Engineer: The target is the protein component of bacterial ribonuclease P.

Target sequence: MSESLKNSQQFGNVYKNGKSFANKYLVMYVCKNELSINRLGISVSKKVGNSVVRHRISRLIRESYRLNDSISNSGLDIVIVARAGSKGKNYSEISSALMHLAKLHKIISSSEPDRN

Starting binder: DEDELWDHYMSNDDSPDFAILNRALILEFQVVERDDLSASEREARRREAERLLREVDGDEQSARFARYLRRQLAQ

Analyst: All structures and outcomes here are computed, with each effect resting on how a prediction model rates the interface.

Engineer: What do Y9H and N22V do?

Analyst: In the binder's first helix, Y9 grazes target A22. In the second, N22 lies against target F21 and hydrogen-bonds to the S20 and A22 backbone. The pair is predicted to weaken binding greatly. H9 has no stable partner, V22 keeps only F21, and target L104 loses its cover. Either swap could be responsible.

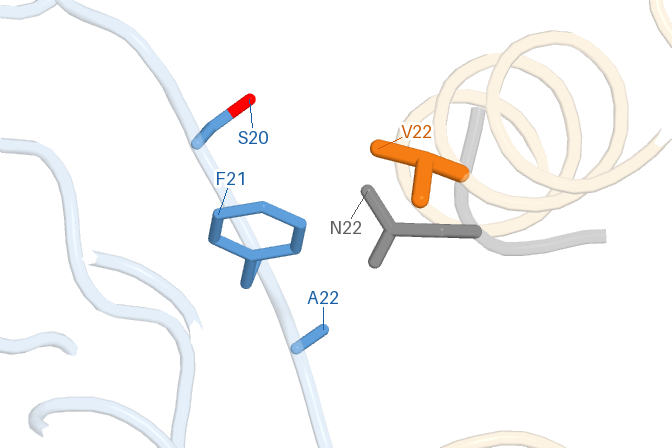
N22V beside target S20, F21 and A22, with the old side chain gray, the new one orange and target residues blue. Throughout, dashed lines are the polar contacts of just the one model drawn; the text counts only contacts that most of the models share.

Engineer: And D13I with F29L?

Analyst: Loop residue D13 touches target L104, while F29, in the second helix, covers target V27, V81 and R83. The modelled interface deteriorates sharply. I13 still meets L104, but L29 retains only R83, and binder E33 loses its salt bridge. Poorer coverage of the valines may contribute.

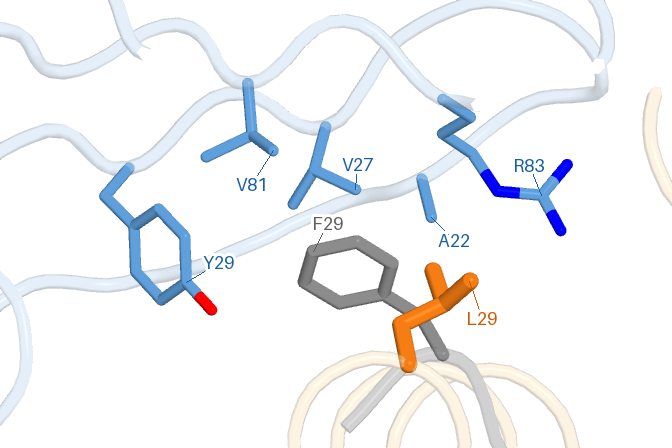
F29L near target V27, Y29, V81 and R83.

Engineer: What about L25H and I26P?

Analyst: Both sit in the second helix, L25 against target A22 and I26 across S20, F21 and A22. The variant falls far behind in the prediction, with no reliable placement. Proline lacks the backbone NH a helix needs, so distortion is plausible.

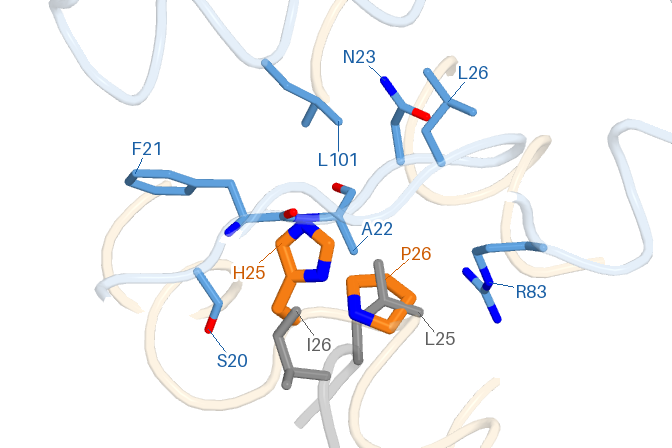
I26P and L25H, laid onto the parent's pose, near target S20, F21 and A22.

Engineer: Y9R and N22R?

Analyst: These replace the tyrosine brushing target A22 and the asparagine bonded to that strand. They are predicted to be highly deleterious, and the binder's position becomes uncertain. Long cationic side chains may fit poorly against such a basic target.

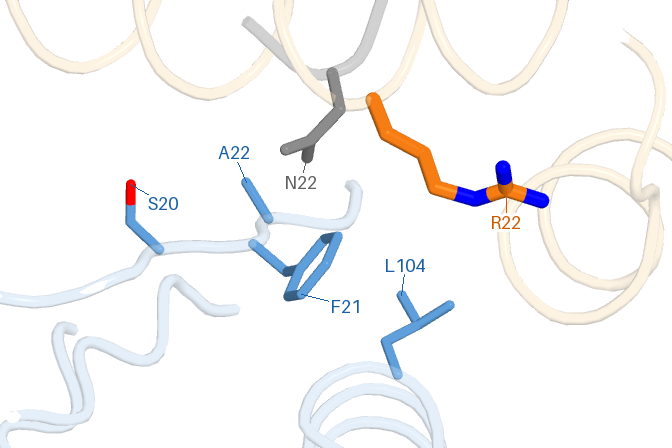
N22R with target S20, F21, A22 and L104.

Engineer: Suppose N22V comes with F29Y.

Analyst: N22 bonds to the target backbone, and F29 covers V27, V81 and R83. The combination is predicted to be neutral, so the parent stays. The new tyrosine keeps the ring's contacts, V22 rests on target F21, and binder Y9 bonds to the A22 backbone. Since N22V is tolerable here, Y9H becomes the likelier problem in the first step.

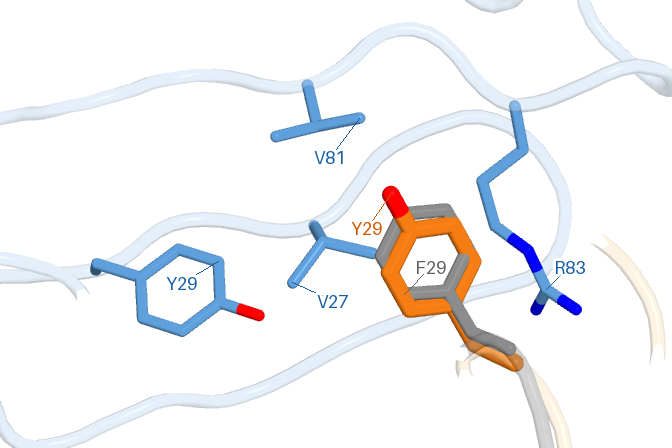
F29Y against target V27, Y29, V81 and R83.

Engineer: How about N22G and E33P?

Analyst: Besides N22's bonds, this affects E33 at the second helix's end, which pairs with target R83 and bonds to the A84 backbone. Predicted binding weakens drastically, and no dependable pose emerges. Glycine and proline could both destabilize the helix.

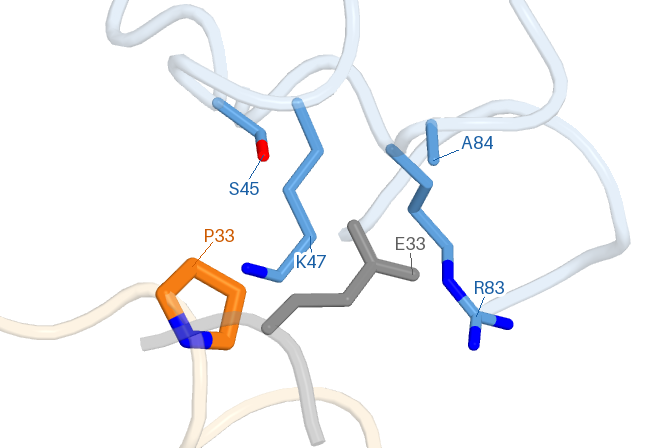
E33P, laid onto the parent's pose, near target S45, K47, R83 and A84.

Engineer: M10Y with F18V?

Analyst: M10, in the first helix, touches target N23 and H100. F18, in the second, nestles against target F21 and L104. The modelled interface deteriorates badly. Y10 keeps its partners and adds a bond to the K24 backbone, but V18 has no lasting contact, and binder D13 leaves L104. Valine is probably too short for this hydrophobic patch.

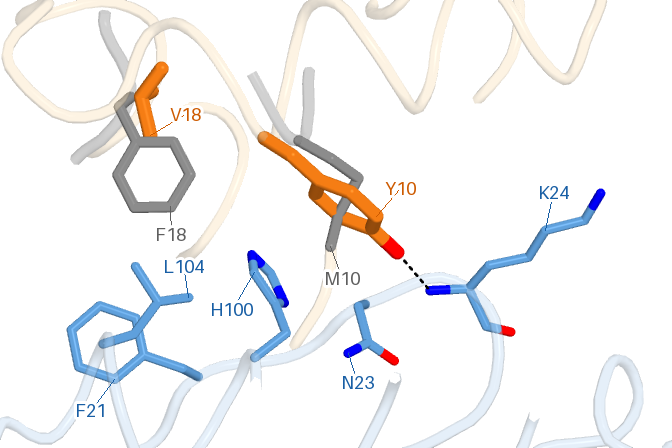
M10Y and F18V with target F21, N23, K24, H100 and L104.

Engineer: What happens with D13E and N22Q?

Analyst: D13 touches target L104, and N22 bonds to the S20 and A22 backbone. Lengthening both is predicted to be deleterious. E13 gains a bond to target H100, but Q22 loses the S20 bond and binder F18 slips off F21. The longer side chains may disturb nearby packing.

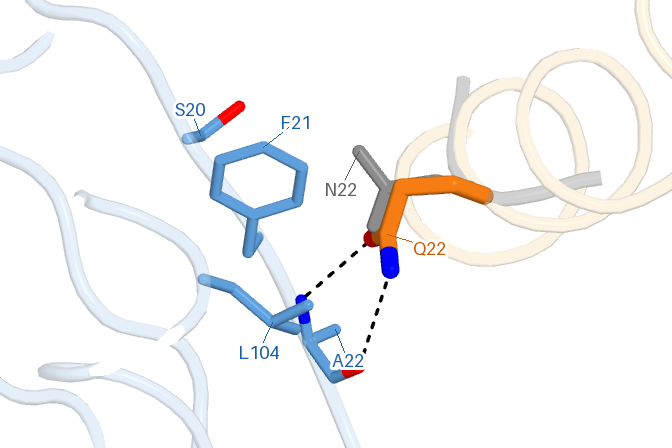
N22Q beside target S20, F21, A22 and L104.

Engineer: And N22E with I26L?

Analyst: Both original residues face the target's S20 to A22 strand. The variant comes out far behind in the prediction. E22 keeps only F21 and L26 only S20. Glutamate cannot donate hydrogen bonds as asparagine does, and burying its charge may be costly, though leucine could share the blame.

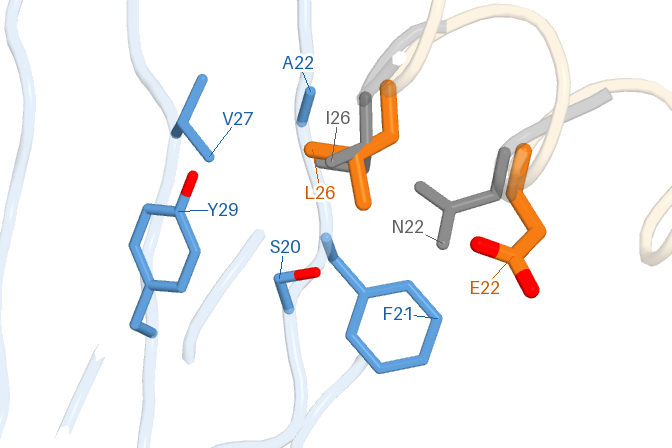
I26L and N22E along target S20, F21 and A22.

Engineer: M10E and R34M?

Analyst: M10 lies against target N23 and H100, while loop residue R34 has no consistent partner. This pair is predicted to strengthen binding greatly and becomes the parent. E10 keeps both contacts, bonds to the target K24 backbone, and uses its own backbone to bond to H100. M34 makes no stable contact. Both swaps make the binder more negative, which may suit this basic target.

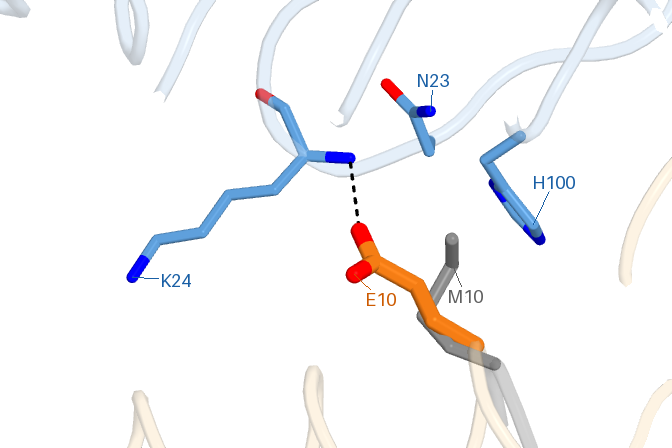
M10E among target N23, K24 and H100.

Engineer: From there, E10L and E28Y?

Analyst: E10 has those new bonds, and E28, in the second helix, forms a salt bridge with target R83. The modelled interface deteriorates steeply. L10 retains only N23, and Y28 hardly reaches R83. Losing both carboxylates and their polar contacts is the likely cost.

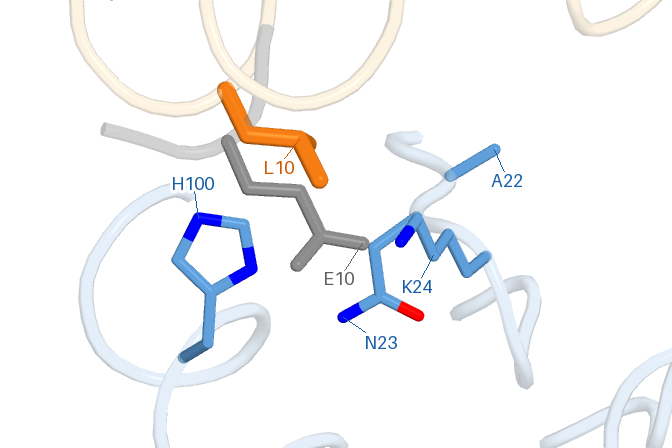
E10L near target A22, N23, K24 and H100.

Engineer: What about V32Q and E33A?

Analyst: Near the second helix's end, V32 skims target K47, while E33 engages S45, K47, R83 and A84. Predicted binding is essentially unchanged, and the parent stays. A33 loses those contacts, but Q32 bonds to K47 and binder M34 reaches target Y15. Either these gains compensate, or E33 matters less than its contacts suggest.

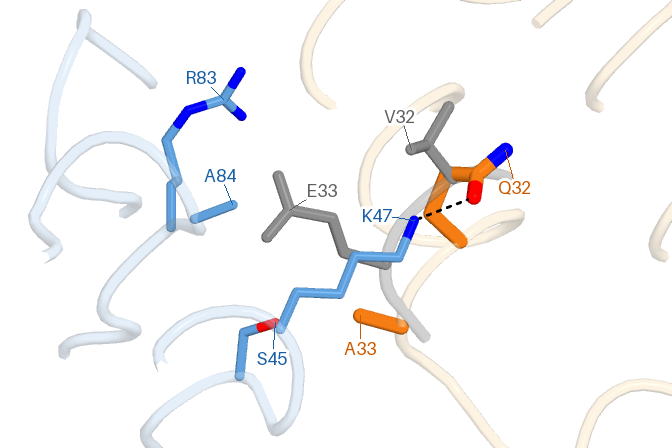
E33A and V32Q with target S45, K47, R83 and A84.

Engineer: W6Y with I26V?

Analyst: W6, in the first helix, leans on target N23 and K24, and I26 spans S20 to A22. The variant comes out ahead in the prediction and is carried forward. Y6 keeps its packing and adds a hydrogen bond to target R83, plausibly through its hydroxyl. V26 touches only S20, but binder Y9 now bonds to the target A22 backbone and Q30 to target Y29. These bonds may outweigh the lost packing.

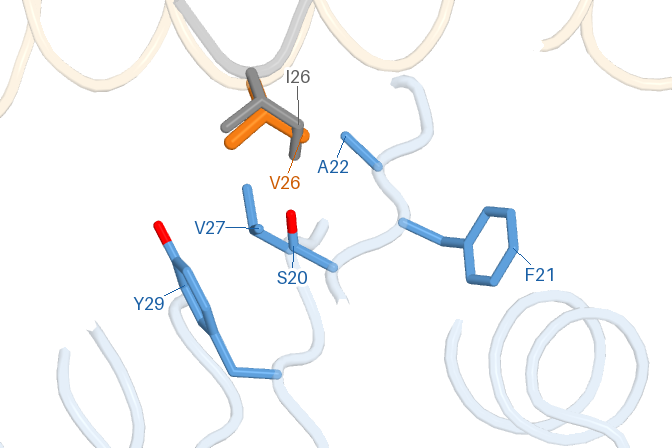
I26V near target S20, F21, A22, V27 and Y29.

Engineer: Then D3M and Y6R?

Analyst: D3, early in the first helix, pairs with target K24, and Y6 touches N23, K24 and R83. The swaps are predicted to be strongly deleterious. Both new residues rest on K24, but the salt bridge is gone and R6 sits close to R83, where repulsion is likely.

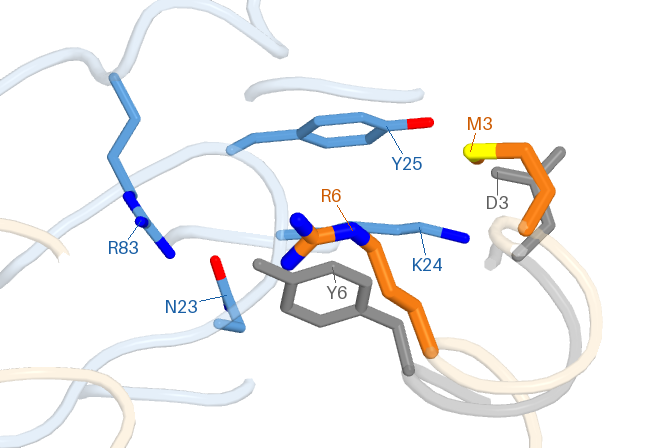
Y6R and D3M with target N23, K24, Y25 and R83.

Engineer: Y9L and E33Y?

Analyst: Y9 bonds to the target A22 backbone, and E33 engages S45, K47, R83 and A84. Predicted binding weakens considerably. L9 loses contact, and Y33 merely rests on S45 and K47. Since alanine was tolerated at 33 alongside Q32, the lost Y9 hydroxyl or the added bulk at 33 seems a likelier cause than the missing salt bridge.

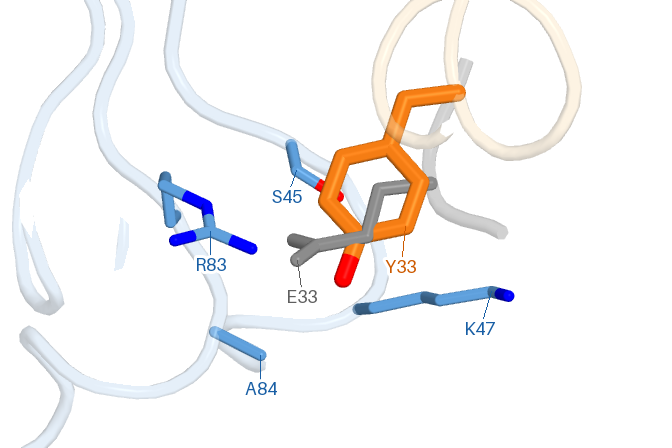
E33Y beside target S45, K47, R83 and A84.

Engineer: How do F18V and Q30V fare?

Analyst: F18 covers target F21 and L104, and Q30, in the second helix, bonds to target Y29. The modelled interface deteriorates severely. V18 again loses contact, binder D13 leaves L104, and V30 only grazes Y29. The repeated pattern suggests that position 18 needs a large side chain.

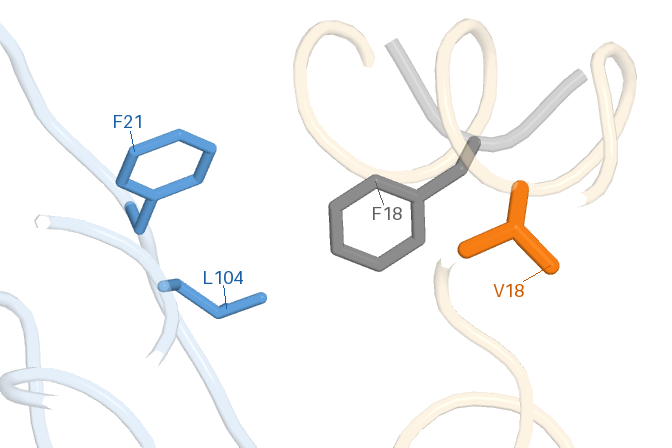
F18V opposite target F21 and L104.

Engineer: And F29V with L37F?

Analyst: F29 now lies on target V27 and V81, while loop residue L37 has no regular partner. The pair is predicted to be beneficial and is kept. V29 touches target V27 and R83, and binder F37 and M34 settle against target Y15. That aromatic packing may drive the gain. Contacts alone don't explain why valine works at 29 when the leucine variant fared poorly.

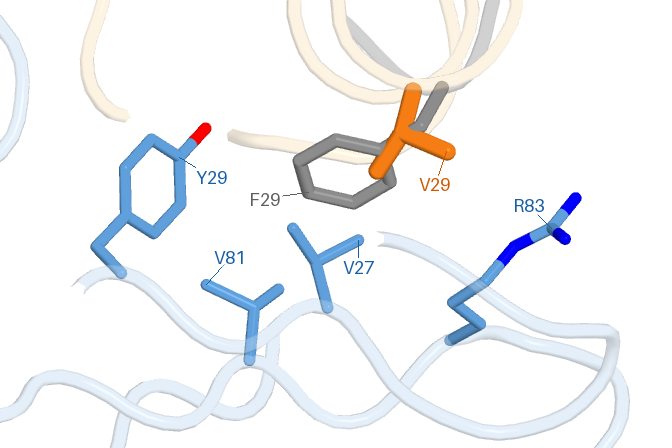
F29V with target V27, Y29, V81 and R83.

Engineer: Which design is best overall?

Analyst: That one, carrying W6Y, M10E, I26V, F29V, R34M and L37F. It comes out far ahead of the start in the prediction, with a confidently modelled interface.

Final binder: DEDELYDHYESNDDSPDFAILNRALVLEVQVVEMDDFSASEREARRREAERLLREVDGDEQSARFARYLRRQLAQ

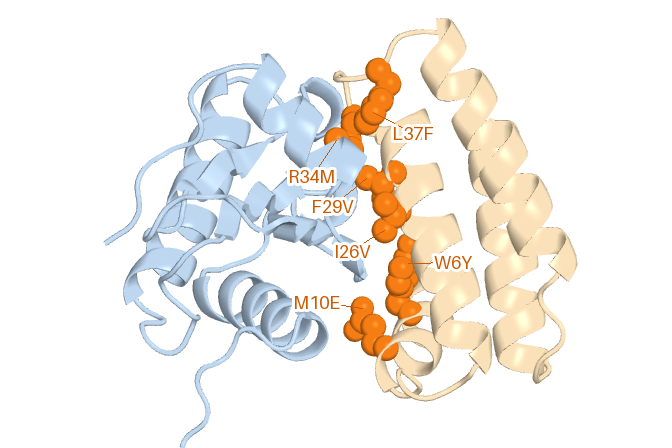
The final complex, with the target pale blue, the binder pale orange and side chains that differ from the start as orange spheres.

Engineer: What does this target want from a binder?

Analyst: Swaps came in pairs, so individual roles are inferred. The predictions favor acidic residues at binder positions 10 and 28, facing the target's K24 backbone and R83, and tyrosines at 6 and 9, bonding to R83 and the A22 backbone. They favor a large hydrophobic residue at 18 over target F21 and L104, and an aromatic at 37 against Y15.

Along the target's strands, the best model uses asparagine at binder position 22, valines at 26 and 29, and glutamine at 30. Valine at 22 was tolerated alongside tyrosine at 29, as was alanine at 33 alongside glutamine at 32. The predictions argue against proline or glycine in the second helix, charge at 22, shrinking F18, replacing Y9, and placing arginine near target R83.